Editing a minibinder against sporulation protein YabP

The starting design is a helical minibinder of 93 residues, modelled against sporulation protein YabP from Clostridia. It lays its fifth helix across strands of the target, with a loop reaching in alongside. Every structure and binding outcome described here is computed, not measured.

Target sequence: MVEKEHSVLVERREKLTIKGGVLKVHSFDDSKIILETKLGFMELSGEDIHIEELNLEEGDLSAKGRFDGLKYLEERSLKEKGKGILSKILK

Starting binder sequence: SPEEERRRFTPAEKARLRALLDEHEAETRAANIDRIMEVADQIIAIAARIGSDIVGLLMPNIEHANADPKLRARFLKTVLQGVALFRKQVERN

A model of the two together, with the target as the first chain:
């Protein structure tokens, strides 16, 4: 079976759509979304961002807000970010 | 298929999840962090059978409460957004 590719579309810096490869939402708040994807962990950053649609069977996600950045995380960086991002905000 | 049907919430599970999500939302608006966590555990217990990948929408964001009113308000707003998305997944199932 041919797996759906992984692609990301950003429209007007306000809507971000991922088609394929999203495995789970690791953590999120209004400034960051950390996703586990088939190509590694991925950080979406911005202001007033939120997940609009999520379909884990297809591996799709859409989010809205004002996006500042998108990057794939190395495992070492992920350990630090995954453990502490929301905890640091809330402490 | 039988496996696809087994991975769907039954009508009874959907009804229970709707009630729990209503309670979770009400407790979140009341800023009752301990109750939010208790209700989330009940939701996760039902959803784990078929929807384990979506349970993160309820838990990581509500385990860390603090006294800073700005951070608490932002946290609770995020919790409400997660509840809304989770409710959509339940209805689509």
């Amino acid at each position: 079976m041919v797996e759906k590719e992984h692609s990301v579309l950003v429209e007007r810096r306000e809507k971000l759509t991922i088609k394929g490869g999203v495995l789970k939402v690791h953590s999120f708040d209004d400034s960051k979304i950390i996703l586990e994807t088939k190509l590694g962990f991925m950080e979406l950053s911005g202001e007033d961002i939120h997940i609009e649609e999520l379909n884990l069977e297809e591996g799709d996600l859409s989010a809205k807000g004002r996006f500042d950045g998108l990057k794939y995380l190395e495992e070492r960086s992920l350990k630090e970010k995954g453990k502490g991002i929301l905890s640091k905000i809330l402490k | 298929s039988p496996e696809e049907e087994r991975r769907r919430f039954t009508p009874a599970e959907k009804a229970r999840l709707r009630a729990l999500l209503d309670e979770h939302e009400a407790e979140t608006r009341a800023a009752n962090i301990d109750r939010i966590m208790e209700v989330a555990d009940q939701i996760i217990a039902i959803a784990a059978r078929i929807g384990s990948d979506i349970v993160g929408l309820l838990m990581p964001n509500i385990e860390h409460a603090n006294a800073d009113p700005k951070l608490r308000a932002r946290f609770l707003k995020t919790v409400l957004q997660g509840v809304a998305l989770f409710r959509k997944q339940v209805e689509r199932n």

Along helix 5, binder Arg74 and Lys77 form salt bridges with target Asp30 and Asp48, while binder Lys88 and Arg92 both pair with target Glu53. Between these charges, binder Thr78 rests on target Phe28 and Asp29, Gln81 on target His50, and Leu85 on target Ile51. Binder Gln89 hydrogen-bonds to the backbone of target Leu54, and the loop's Leu57 sits against target Val25 and Leu54. Each trial edits the binder and is compared with the working design, the best one so far.

Trial 1 is T78N, and the binder is now predicted to bind the target far more readily. Asn78 in helix 5 meets target Phe28 and Asp29 as threonine did, but the pose shifts. Binder Asp53 gains a salt bridge with target Lys24, and binder Pro60 and Gln81 settle against target Phe28, while Gln89 loses its backbone hydrogen bond. Removing threonine's branch close to the backbone may let the binder seat better. T78N is carried forward.

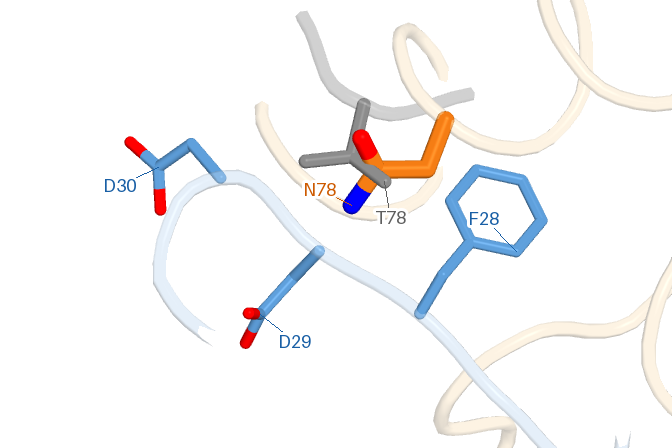
T78N is shown with the old side chain in gray, the new one in orange, and target Phe28, Asp29 and Asp30 in blue. Only one of the repeated predictions is pictured each time, with dashes for its possible hydrogen bonds; some don't hold up in repeat predictions, and the text doesn't count them.

When introduced in trial 2, D53L+P60S greatly impairs predicted binding. These loop residues supplied the salt bridge to target Lys24 and a ring lying against target Phe28. The variant has no reliable placement, so its contacts are unknown, but losing either the charge or the nonpolar ring could be responsible. Neither edit is kept.

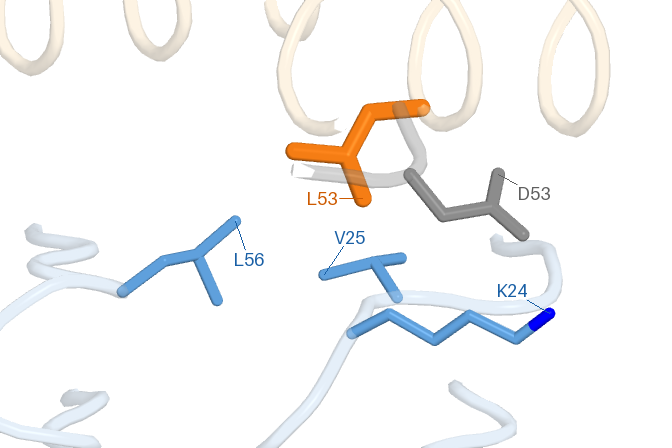
D53L is laid onto the earlier pose beside target Lys24, Val25 and Leu56.

The short version for trial 3, N78M+L85I: likely worse binding. In helix 5, Met78 retains contact with target Phe28 and Asp29, and Ile85 keeps target Ile51 while trading Glu53 for Leu54. Between them, binder Gln81 loses its hold on target Phe28 and the Ile51 backbone, suggesting that the new shapes disturb their neighbour. The pair is dropped.

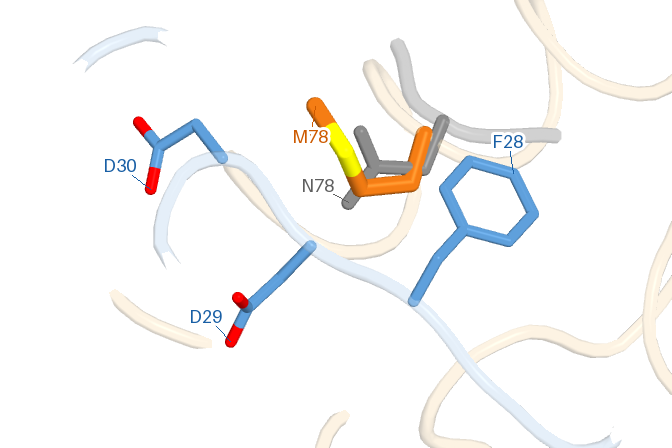
N78M is shown with target Phe28, Asp29 and Asp30.

Trial 4 brings N61Y+R92F, and the binder is expected to bind less readily. Loop residue 61 exchanges a hydrogen bond to target Asp29 for one to the Phe28 backbone, and lies against target Phe28 and Leu86. In helix 5, Phe92 finds no lasting partner, whereas the working design's arginine reaches target Asn55 and the Leu54 backbone. The pose shifts, giving binder Asp53 and Leu57 new partners but breaking the target Lys24 salt bridge and binder Pro60's contact with Phe28. The gains apparently fall short of the losses, and both edits are discarded.

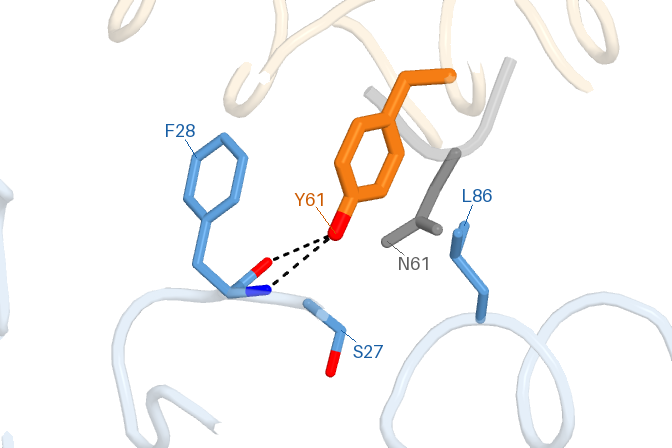
N61Y is shown near target Ser27, Phe28 and Leu86, with the old binder laid onto the new pose.

Introduced in trial 5, H24Q sharply impairs modelled binding. Neither side chain at this helix 2 position stays in touch with the target, yet the pose moves, and the binder loop loses its bonds to target Lys24 and Asp29. The contacts do not explain why it moves. The working design stands.

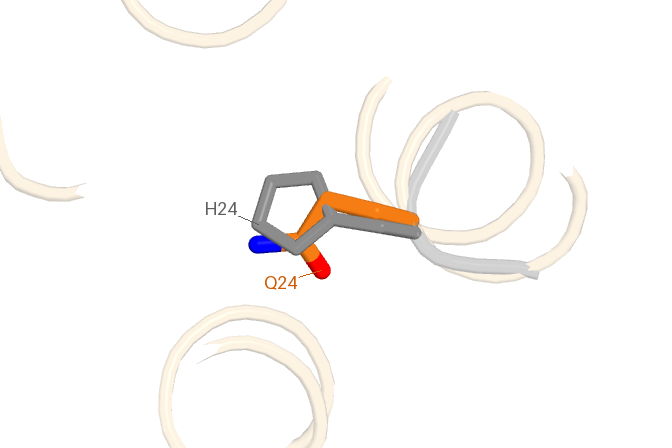
H24Q is shown with the old binder laid onto the new pose and no target residue close enough to draw.

In short, for trial 6, I54N+Q89R: likely much worse binding. Asn54 in the loop newly touches target Lys24 and Val25. In helix 5, where glutamine only grazed target Leu54 and Leu56, Arg89 rests on Leu56 and pairs with target Glu57. However, the pose shifts and binder Asp53 loses its salt bridge to target Lys24, which may cost more than the additions return. Both edits are set aside.

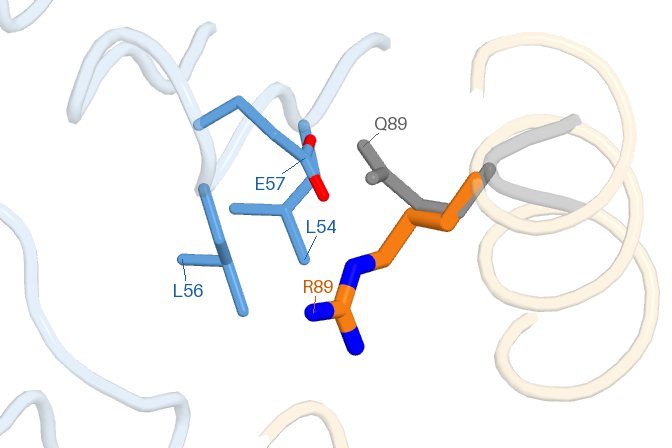
Q89R is shown near target Leu54, Leu56 and Glu57, with the old binder laid onto the new pose.

Trial 7 is Q81V, and the binder is predicted to bind about as before. Valine keeps this helix 5 position against target Phe28 but cannot make glutamine's hydrogen bond to the target Ile51 backbone. Binder Asn78 also slips off target Asp29. Those contacts seem dispensable here, but without a gain the edit is not adopted.

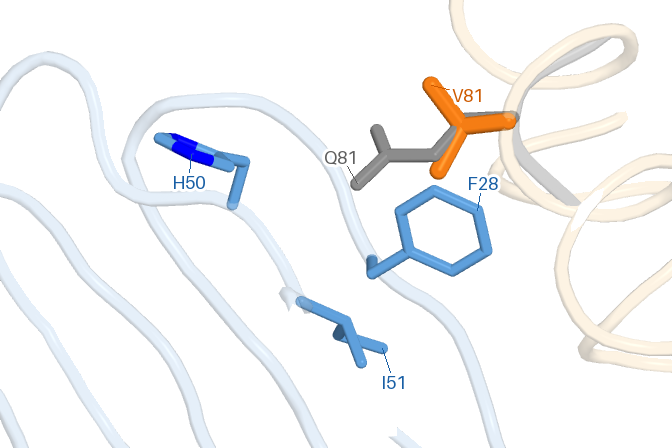
Q81V is shown with target Phe28, His50 and Ile51.

When made in trial 8, L57K+K88Y severely weakens computed binding, and no dependable pose emerges. Loop residue Leu57 lay against target Leu54, and Lys88 in helix 5 paired with target Glu53. One edit brings a charge to a nonpolar patch and the other removes a matched charge, so either could do harm. Neither is retained.

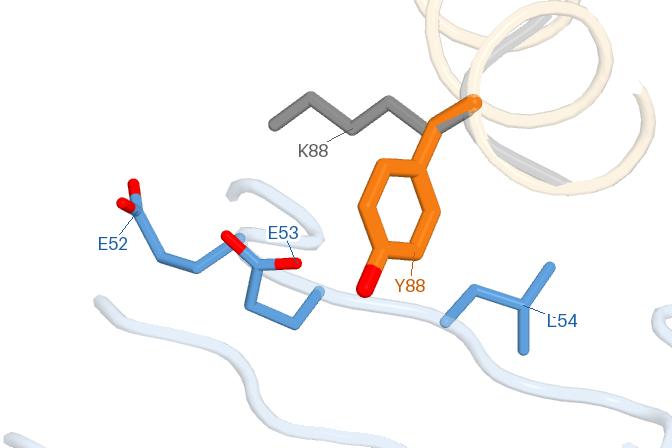
K88Y is laid onto the earlier pose beside target Glu52, Glu53 and Leu54.

The short version for trial 9, I50V+Q89M: likely little change. Position 50 in helix 3 has no persistent target contact in either form. Met89 lies more fully against target Leu54 and Leu56 than glutamine did, a reasonable nonpolar match that brings no evident benefit in this pair. The working design is unchanged.

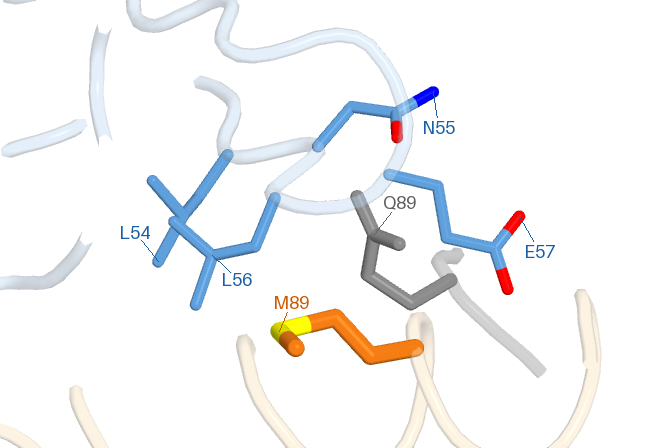
Q89M is shown with target Leu54, Asn55, Leu56 and Glu57.

With R92E+N93L in trial 10, the binder is expected to bind far less readily. At the end of the chain, Arg92 held target Asn55 and the Leu54 backbone, and Asn93 hydrogen-bonded to target Glu57. Neither replacement holds on, and Glu92 may be repelled by this acidic stretch. In the shifted pose, binder Asn61 gains contacts with target Phe28 and Asp29, but binder Asn78 and Gln81 leave Phe28 and the salt bridge to target Lys24 breaks. The pair is dropped.

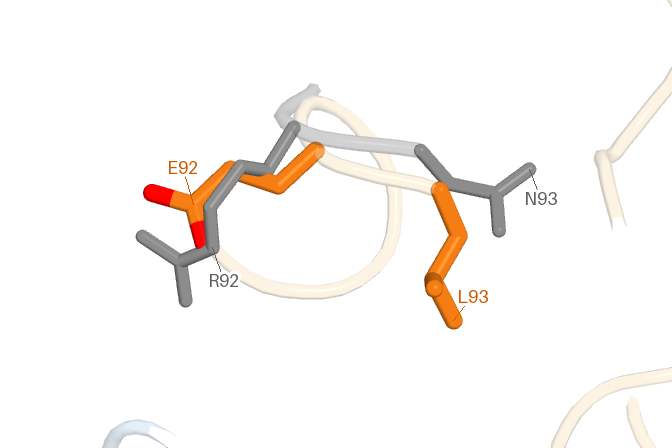
R92E+N93L is shown with the old binder laid onto the new pose and no target residue close enough to draw.

Introduced alone in trial 11, Q89I greatly impairs predicted binding and leaves the placement uncertain. Glutamine's light touch on target Leu54 and Leu56 does not explain so large a loss. Since methionine was tolerated, the trouble may be isoleucine's branching next to the helix backbone. Gln89 stays.

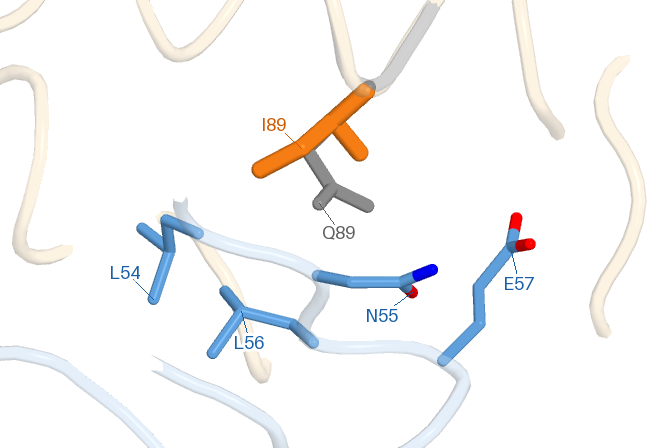
Q89I is laid onto the earlier pose beside target Leu54, Asn55, Leu56 and Glu57.

In brief, for trial 12, S52Y+K88R: likely much better binding. Loop residue Ser52 had no regular partner, whereas Tyr52 reaches target Leu56, which binder Gln89 now also leans on. Arg88 preserves the salt bridge with target Glu53 and adds a hydrogen bond to the target Glu52 backbone. An aromatic ring can cover a leucine, and arginine offers more hydrogen-bond donors than lysine, so either or both may account for the gain. Both join the working design.

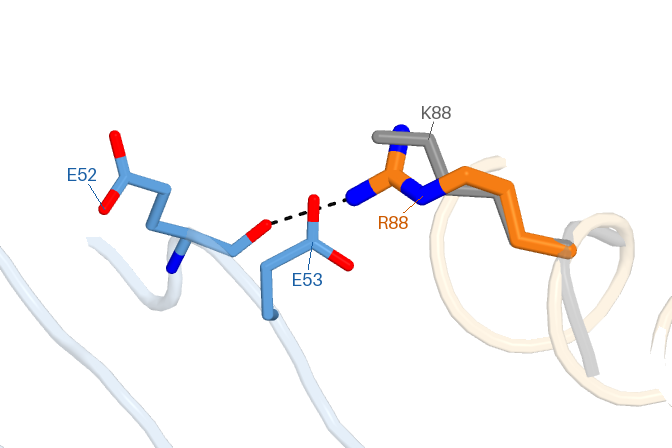
K88R is shown near target Glu52 and Glu53, with the old binder laid onto the new pose.

Trial 13 is G56L+N78M, and the binder is predicted to bind far less readily, with no trustworthy pose. Gly56 in the loop skimmed the target strand from Val25 to Phe28, where a leucine may not fit. Met78 replaces the asparagine on target Phe28 and Asp29 and was also part of an earlier losing pair, so the blame cannot be assigned. Neither edit is kept.

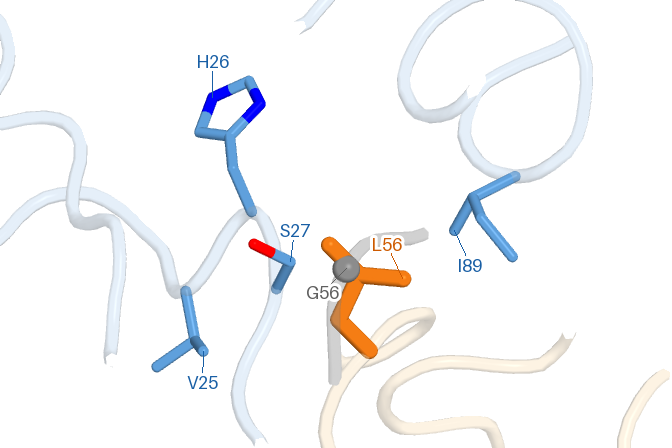
G56L is shown with target Val25, His26, Ser27 and Ile89.

When introduced in trial 14, E5D+N78V impairs modelled binding. Position 5 in helix 1 has no stable target contact before or after, and Val78 touches target Phe28 and Asp29 as asparagine did. The contacts leave the loss unexplained, though valine does restore a branched shape like the original threonine. The working design stands.

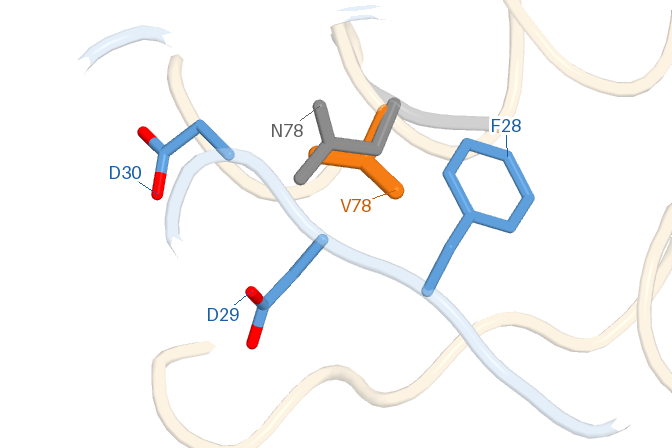
N78V is shown with target Phe28, Asp29 and Asp30.

The short version for trial 15, A31G: likely no real change. Neither alanine nor glycine at this loop position engages the target, which fits the neutral result. Ala31 is retained.

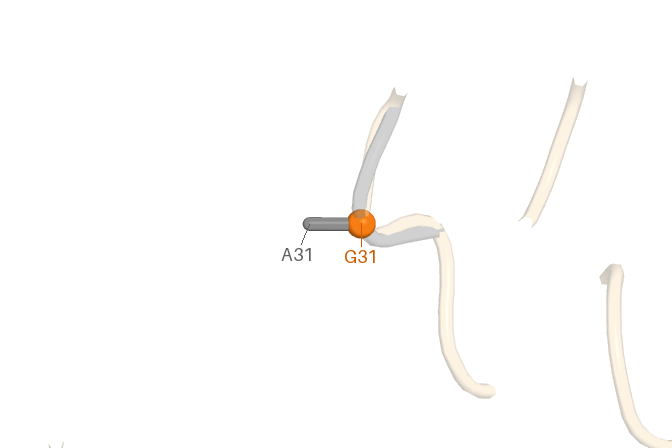
A31G is shown with the old binder laid onto the new pose and no target residue close enough to draw.

With Q81R+L85K in trial 16, the binder is expected to bind far less readily and cannot be placed with confidence. In helix 5, Gln81 met target Phe28, His50 and the Ile51 backbone, while Leu85 covered target Ile51 and Glu53. Burying positive charges around Phe28 and Ile51 is probably costly, since they must give up water to sit there. Both edits are discarded.

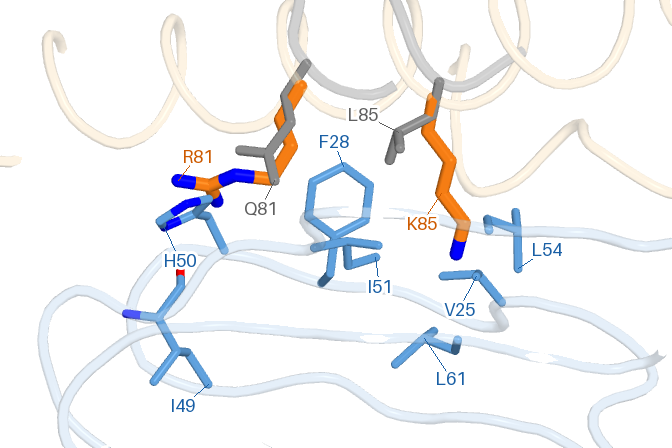
Q81R+L85K is laid onto the earlier pose beside target Val25, Phe28, Ile49, His50, Ile51, Leu54 and Leu61.

Introduced in trial 17, H24Q+I62P improves predicted binding. Position 24 still has no lasting target contact, and Pro62 in helix 4 gives up isoleucine's contact with target Lys88. Binder Asn61 also loses its bond to target Asp29, and Gln81 leaves target His50. These losses do not explain the gain, although proline might stiffen the junction with the binding loop. H24Q alone fared much worse in an earlier design, so its effect may depend on context. Both edits are carried forward.

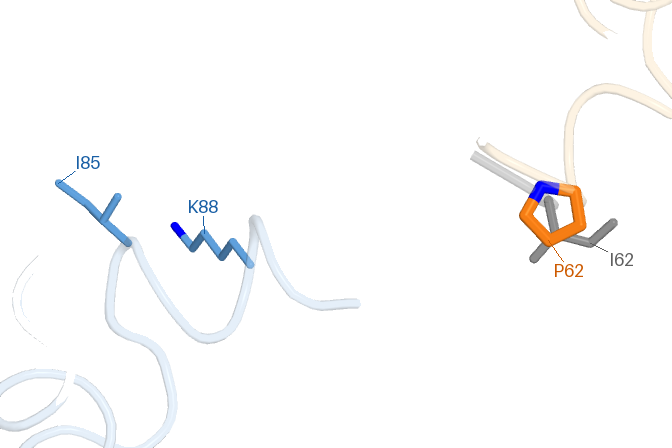
I62P is shown with target Ile85 and Lys88.

In short, for trial 18, Q81M: likely about the same binding. Methionine only brushes target Phe28 and lacks glutamine's hydrogen bond to the target Ile51 backbone. As with valine, the position seems to tolerate an uncharged substitute. Gln81 stays.

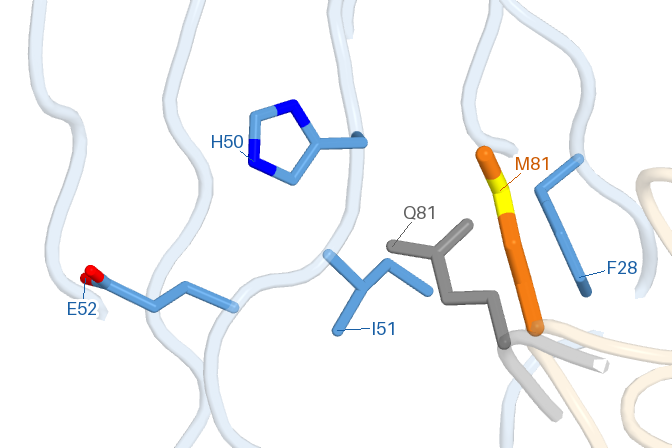
Q81M is shown with target Phe28, His50, Ile51 and Glu52.

Trial 19 is L57R+R92M, and the binder is predicted to bind far less readily, without a convincing pose. Arg57 puts a charge where leucine nestled against target Val25 and Leu54. Met92 cannot supply arginine's hydrogen bond to the target Leu54 backbone. Either change could explain the loss, and neither is kept.

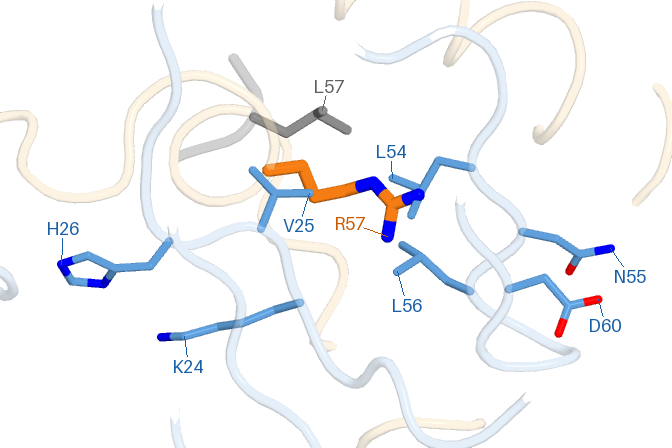
L57R is laid onto the earlier pose beside target Lys24, Val25, His26, Leu54, Asn55, Leu56 and Asp60.

The best design overall comes from trial 17 and carries H24Q+S52Y+I62P+T78N+K88R. It is predicted to bind far better than the starting design, and its interface is modelled with confidence.

Final binder sequence: SPEEERRRFTPAEKARLRALLDEQEAETRAANIDRIMEVADQIIAIAARIGYDIVGLLMPNPEHANADPKLRARFLKNVLQGVALFRRQVERN

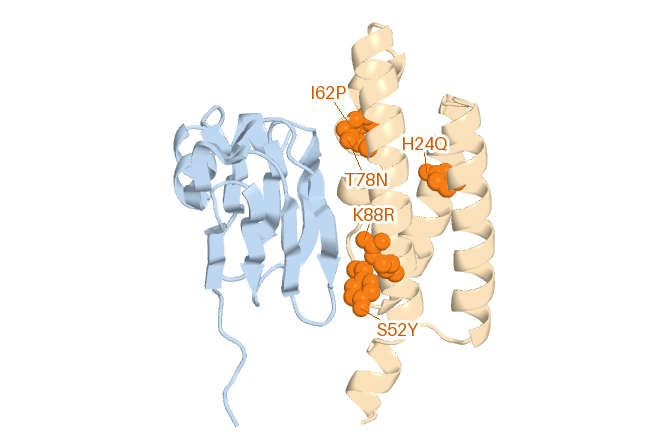
The final complex is shown with the target in pale blue, the binder in pale orange, and side chains that differ from the start as orange spheres.

Against YabP, the predictions favor a binder that covers the nonpolar patches and matches the charges around them. In the binder loop, that means a hydrophobic Leu57 on target Val25 and Leu54, Pro60 on target Phe28, an aromatic Tyr52 on target Leu56, and an acidic Asp53 facing target Lys24. In helix 5, they favor the small, polar Asn78 beside target Phe28, a nonpolar Leu85 on target Ile51, and arginines at 74, 88 and 92 to meet target Asp30, Glu53 and the Leu54 backbone. Of these preferences, only Asn78 is isolated by a single edit; the rest are inferred from paired edits or modelled contacts.

Binder position 81 tolerates glutamine, valine or methionine, and position 89 glutamine or methionine. The predictions argue against isoleucine at 89 and, less directly, against positive charges at 57, 81 and 85, bulk at 56, and replacing Arg92. They also favor preserving the pose over adding contacts, since every shift that broke the salt bridge to target Lys24 came with weaker predicted binding.